# Tuning a nanobody against NusB

The starting design is a nanobody modelled against NusB, a transcription antitermination protein from Candidatus Lambdaproteobacteria.

Target: MPQLDRRQARTLAFLCQYQRQRLPGIAPAEEMLMSSTRIKPKNLEFAQNLLATVLSRQEEIDRLIQKHSSNWKQSRLLEPLNALLRVSIAELLAVEEVDDKVVFNEAIEICRAYVGEKSIKLLNGILHAVSQEVRSD

Starting design: QVQLVESGGGLVQPGGSLRLSCAASGFSLSDALMYWVRQAPGKGPEWLSHMSEDGSDIKYTDSVKGRFTISRDNAKNTLYLQMNSLKPDDTAVYYCVALIFSGLIRFYWGQGTQVTVSS

Co-folded model of the target and the binder:
């Protein structure tokens, strides 16, 4: 139960990021999240912080995605895969207390449910490579 | 199967009123965050108003605050947007949108209804 609450927050951040990409100029993802009566306030805050980090560090995040996408231009990645990568990398950059393996596992589950099984290998490869760059000891 | 069907759009003179309806099926309004969004020709979409799952928290964007009112009828499973003091700038396709929390969390969009404010 508590683990599912944080997973819901990551899922909301992904969904809001994906909507933001499909509909440029939509501003109120934070307002959408703050109105919910089903999600604990700390989990809404977590989702809001991920979305804010994507916005404030988007150039850095997109550089990391492109650098580690091997044989793929970022513009050729599926739109929901890009959204998931952006939110997951934002967590790797900004939420240092969360183990990167947790970020990978959660991203894989969202990918399976919302993006497609065929994207999991590419997602996991990019996230692993980004983590080695930004979380190295 | 989730469906959102908007109605009530049309042609109205500046200063007039319209009431939009969004009939929901396949889910209960109490399981969703509900939204009104509009898209004017050649412009990006604009989120206008939203309502929490139990109807207790309502927000409006500044451009419609005081003129538009979101409401719902749970018995009819229908969301409404009352639009008063309409201006030519309100001309757009208006969409009902739901973020549904039952099952996989997901956004659903209606087909839209055209509102035209013109002399």
């Amino acid at each position: 139960m508590p683990q599912l609450d944080r997973r819901q927050a990551r899922t909301l951040a992904f969904l809001c990021q994906y909507q933001r990409q499909r509909l440029p100029g939509i501003a109120p993802a934070e307002e959408m999240l703050m109105s919910s009566t089903r999600i604990k306030p700390k989990n809404l805050e977590f989702a809001q912080n991920l979305l804010a980090t994507v916005l404030s560090r988007q150039e850095e995040i997109d550089r990391l995605i492109q650098k580690h996408s091997s044989n793929w231009k970022q513009s050729r990645l599926l739109e929901p895969l890009n959204a998931l990568l952006r939110v997951s990398i934002a967590e790797l950059l900004a939420v240092e207390e969360v183990d990167d393996k947790v970020v990978f596992n959660e991203a894989i589950e969202i990918c399976r449910a919302y993006v497609g099984e065929k994207s999991i290998k590419l997602l996991n490869g990019i996230l692993h490579a980004v983590s080695q760059e930004v979380r190295s000891d | 199967q989730v469906q959102l069907v908007e109605s009530g759009g049309g042609l109205v003179q500046p200063g007039g009123s319209l009431r939009l309806s969004c009939a929901a099926s396949g889910f209960s309004l109490s399981d969703a965050l509900m939204y009104w969004v509009r898209q004017a020709p050649g412009k990006g979409p604009e989120w206008l108003s939203h309502m929490s799952e139990d109807g207790s928290d309502i927000k409006y964007t500044d451009s419609v605050k005081g003129r538009f009112t979101i409401s719902r009828d749970n018995a009819k499973n229908t969301l409404y947007l009352q639009m008063n003091s309409l201006k030519p700038d309100d001309t757009a396709v208006y969409y009902c949108v739901a973020l549904i929390f039952s099952g996989l969390i997901r956004f659903y969009w209606g087909q839209g209804t055209q509102v035209t404010v013109s002399s």

The binder's CDR1 and CDR2 loops meet the target between M32 and R38, while CDR3 lies against target L15, Q19 and Y114. Framework residues cover target L23 and I26. Every structure and outcome here comes from computation, with nothing measured in the lab. Each mutant is compared with the baseline, the best design so far.

## 1. What do D31N and Y35I do?

Prediction: Affinity is far lower. In CDR1, D31 forms a salt bridge with target R38, and Y35 rests against target M32. The mutant, lacking both charge and ring, has no reliable placement.

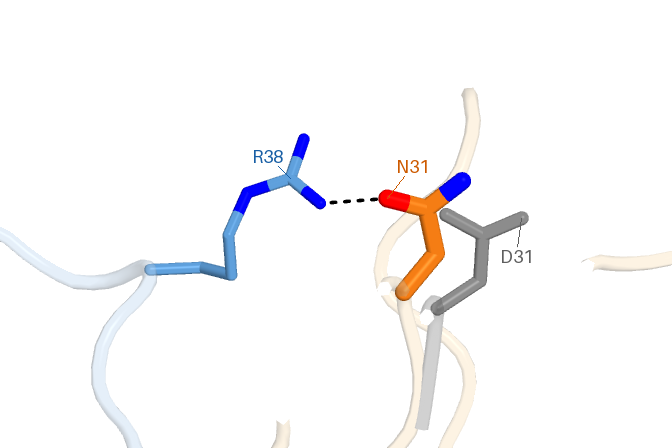
D31N beside target R38, with the old side chain gray, the new orange and target residues blue. Here and below, any dashes link polar atoms that lie close in one sampled model; some don't hold up in repeat predictions, and the text doesn't count them.

## 2. What about D57T with R106A?

Prediction: Binding is more likely, making this the baseline. Position 57 stays against target S35, position 106 still grazes target L15, and framework W109 gains target I26. These small differences don't explain the improvement.

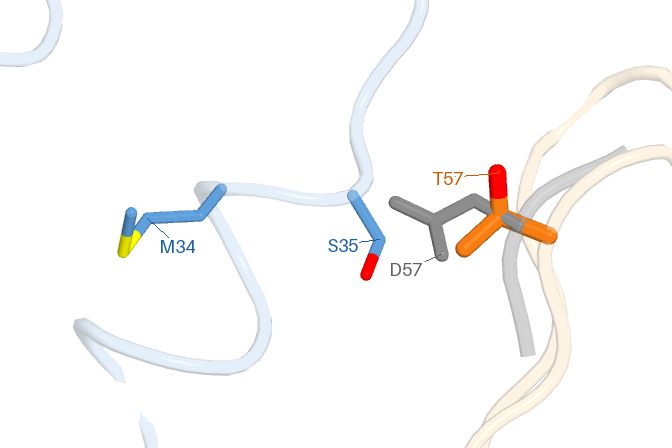
D57T near target M34 and S35.

## 3. How do T57D and F107M fare?

Prediction: Affinity is higher, and the baseline becomes the start plus R106A and F107M. In CDR3, F107 touches target L15, C16 and Q19. In a shifted pose, M107 meets target Q19, R22 and L23, and its backbone hydrogen-bonds to target Y18. Flexible methionine may let the loop settle differently.

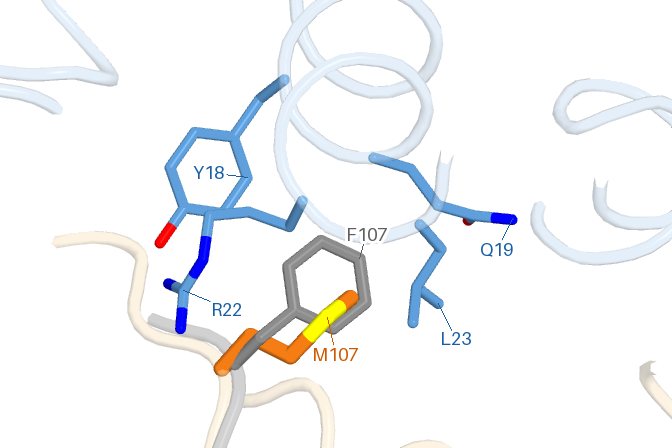
F107M among target Y18, Q19, R22 and L23, with the old binder laid onto the new pose.

## 4. What if G103D accompanies M107F?

Prediction: Binding is much less likely, with no dependable pose. Earlier designs accommodate F107, so suspicion falls on D103, which adds charge where CDR3's glycine skims target A113 and Y114.

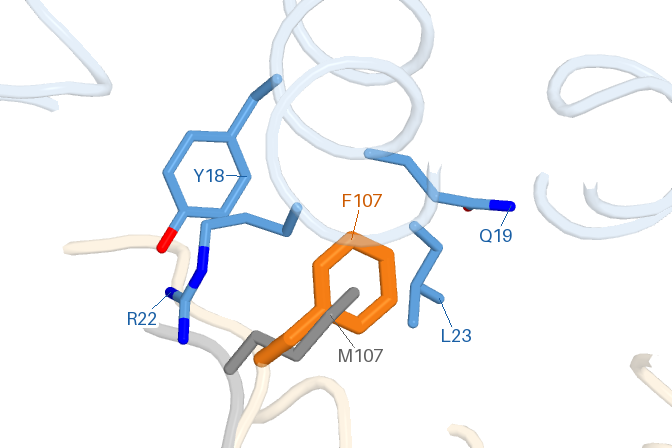
M107F overlaid on the earlier pose, near target Y18, Q19, R22 and L23.

## 5. Where do D31I and L104F lead?

Prediction: Affinity drops sharply, and the pose shifts. Isoleucine cannot keep the salt bridge to target R38. In CDR3, L104 nestles against target Y114 and V115, whereas the larger phenylalanine only brushes Y114.

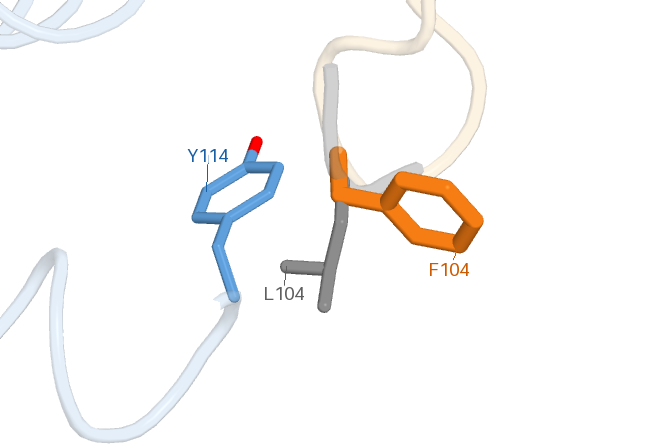
L104F beside target Y114, with the old binder laid onto the new pose.

## 6. What follows from L33Y and E53P?

Prediction: The mutant is far less likely to bind and has no convincing pose. Proline cannot reproduce E53's hydrogen bonds to target S36 and T37 or its salt bridge to R38. Tyrosine may crowd the spot where binder L33 meets the target's own L33.

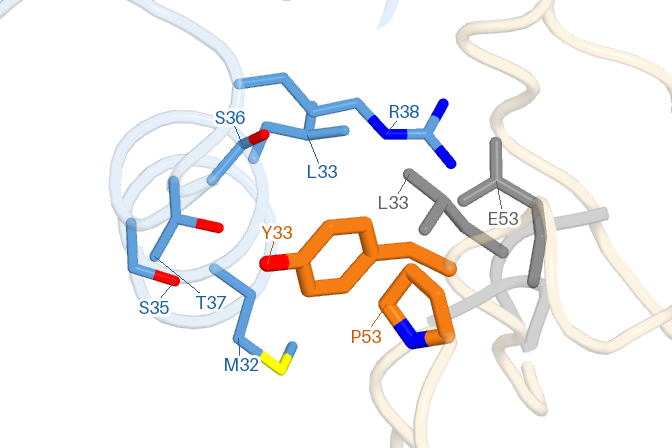
L33Y and E53P near target L33, S36, T37 and R38.

## 7. How about S52N and F101Y?

Prediction: Affinity rises, and both changes join the baseline. N52 adds a hydrogen bond to the backbone of target S35. Y101 keeps target L15 and Y114 and hydrogen-bonds to S36, while binder E53 trades its bond with S36 for another to target T37. Either change could be responsible.

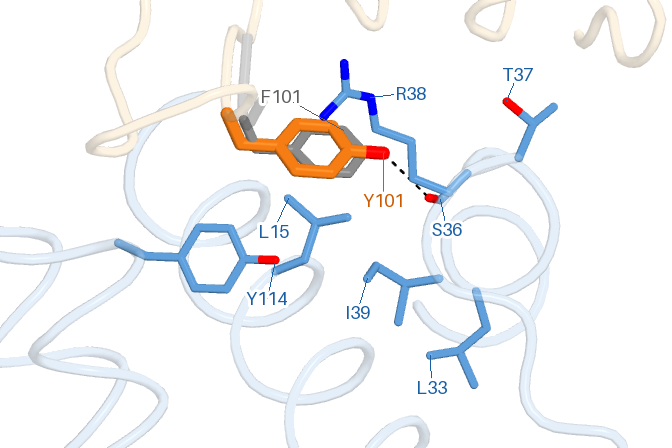
F101Y among target L15, S36, R38 and Y114.

## 8. What happens with D57S and L99D?

Prediction: Binding becomes much less likely, and no clear pose emerges. D57 only skirts the target, but CDR3's L99 sits against target L15, Y18 and Q19. Burying a charge there is probably the greater cost.

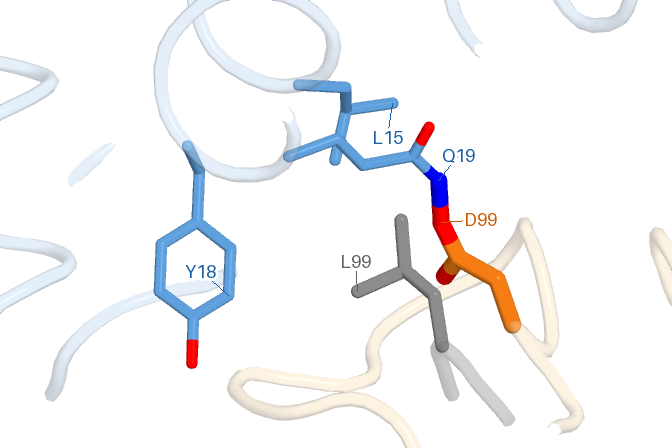
L99D beside target L15, Y18 and Q19.

## 9. What comes of Y101L and A106G?

Prediction: Affinity is much lower. The pose moves, and L101 holds target R38 but loses the tyrosine's contacts with L15, S36 and Y114. Position 106 remains peripheral, though glycine may loosen CDR3.

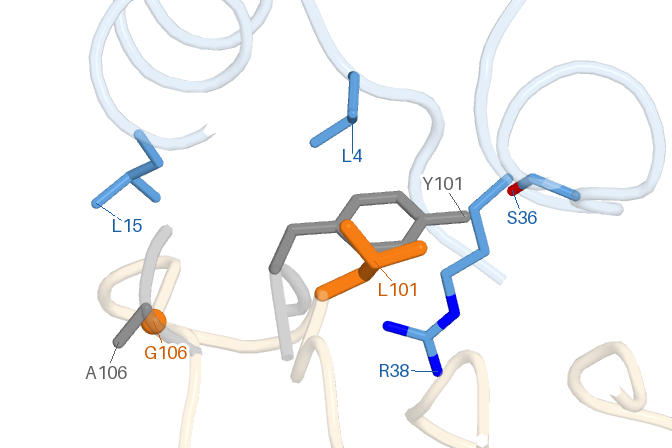
Y101L and A106G near target L15, S36 and R38, with the old binder laid onto the new pose.

## 10. How do L33G and N52G compare?

Prediction: This pair is far less likely to bind, and its placement is uncertain. Glycine removes N52's side chain from target S35 and erases binder L33's light contacts. Both loops may also become too flexible.

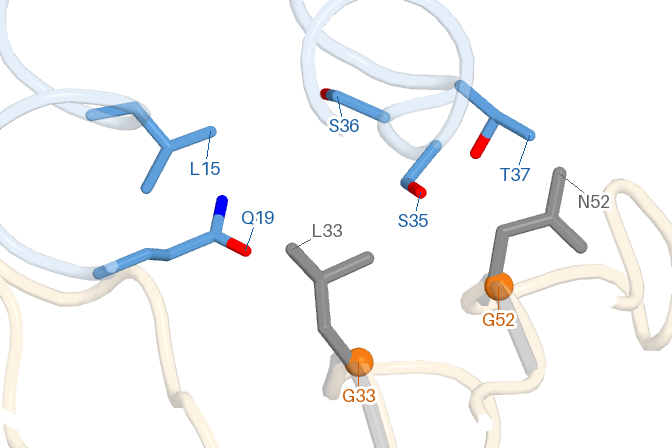
L33G and N52G overlaid on the earlier pose, near target L15, Q19, S35 and S36.

## 11. What do G103H and I105L bring?

Prediction: Affinity falls steeply, with no trustworthy pose. I105 fits against target F14, Y18, P80 and Y114, sharing a backbone hydrogen bond with Y114. Leucine's different branching or histidine's bulk could disturb this part of CDR3.

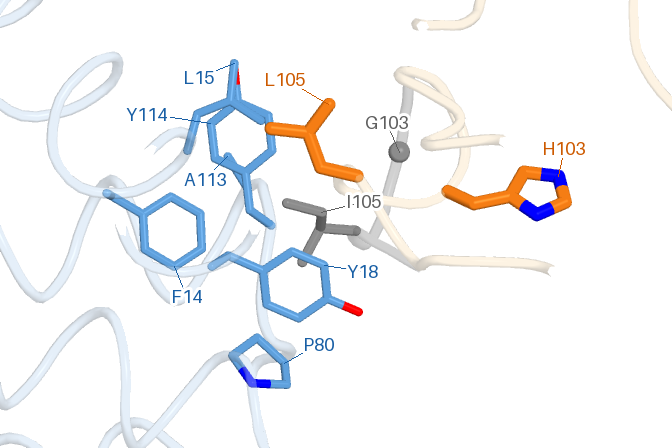
I105L and G103H overlaid on the earlier pose, near target F14, Y18, P80 and Y114.

## 12. What about Y35Q with V97L?

Prediction: Binding is far less likely. Q35 keeps the hydrogen bond to target Q19 and contact with M32 but loses L23 and I26, suggesting the ring matters. L97 grazes target Q19 and L23, where valine makes no lasting contact, and the pose shifts.

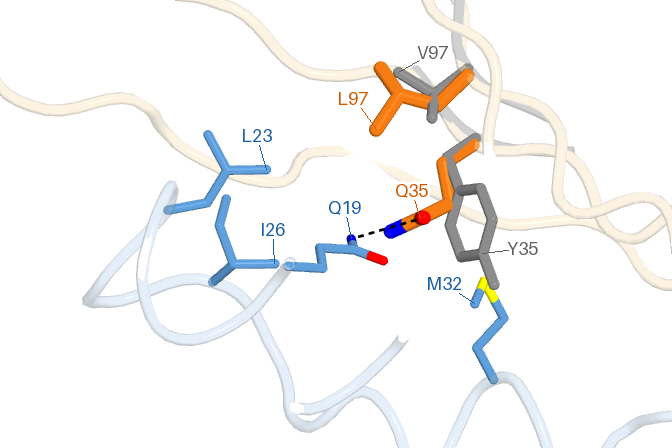
Y35Q and V97L near target Q19, L23, I26 and M32, with the old binder laid onto the new pose.

## 13. How do L33A and Y101R fare?

Prediction: Affinity is far lower, and the binder cannot be placed reliably. Alanine trims a lightly engaged CDR1 residue. Arginine brings charge to the ring's site against target L15 and Y114, where target R38 may repel it.

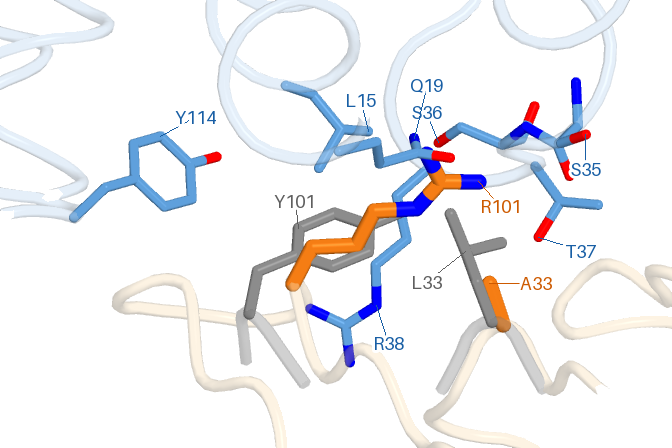
Y101R and L33A overlaid on the earlier pose, near target L15, S36, R38 and Y114.

## 14. What happens with L33F and Y101K?

Prediction: The mutant is much less likely to bind. F33 gains contact with target M32, L33 and S36, but K101 retains only target L15. Binder D31 also loses its salt bridge, and the added packing apparently cannot compensate.

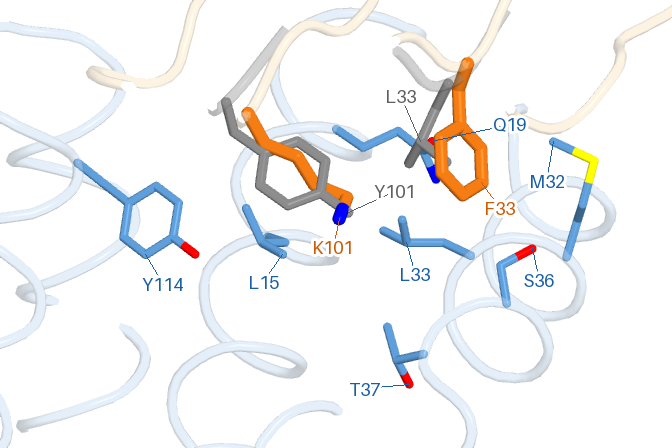
Y101K and L33F among target L15, M32, L33, S36 and Y114.

## 15. Where do Y35R and E53D lead?

Prediction: Affinity is much lower, in a different pose. Of the tyrosine's partners, R35 keeps only target M32. The shorter D53 forms a salt bridge with target R38 but gives up the hydrogen bonds to T37.

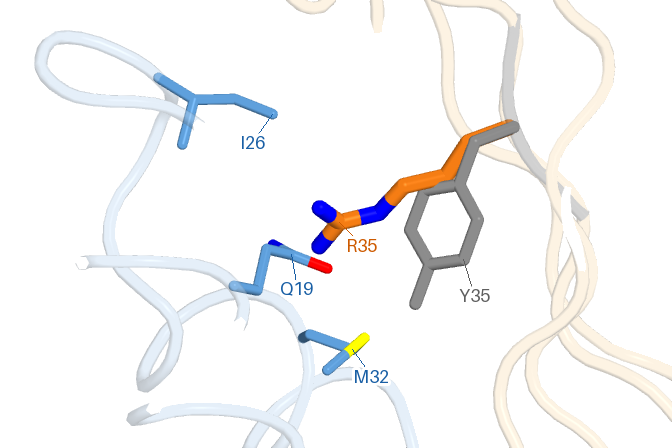
Y35R near target Q19, I26 and M32, with the old binder laid onto the new pose.

## What NusB wants from a binder

The best design is mutant 7, carrying S52N, F101Y, R106A and F107M. Its interface is confidently modelled, and its predicted affinity is far higher than the start's.

Final design: QVQLVESGGGLVQPGGSLRLSCAASGFSLSDALMYWVRQAPGKGPEWLSHMNEDGSDIKYTDSVKGRFTISRDNAKNTLYLQMNSLKPDDTAVYYCVALIYSGLIAMYWGQGTQVTVSS

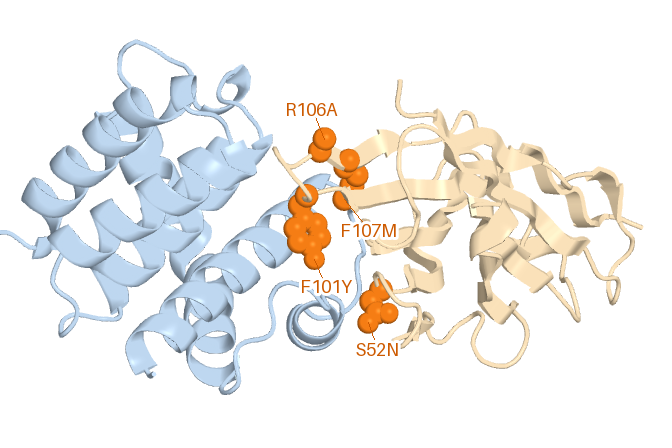
The final complex, with the target pale blue, the binder pale orange and changed side chains as orange spheres.

The predictions favor a largely hydrophobic CDR3, with L99, L104, I105 and a flexible M107 covering the target around L15, Y18, L23 and Y114. Along target S35 to R38, they favor polar binder residues: D31 for the salt bridge, and N52 and E53 for hydrogen bonds. Tyrosines at binder positions 35 and 101 supply both packing and hydrogen bonding.

Because changes come in pairs, individual roles remain inferences. Still, the predictions argue against charge at binder positions 35, 99 and 101, larger residues at 103 and 104, and removing the acid at 31 or the glutamate at 53.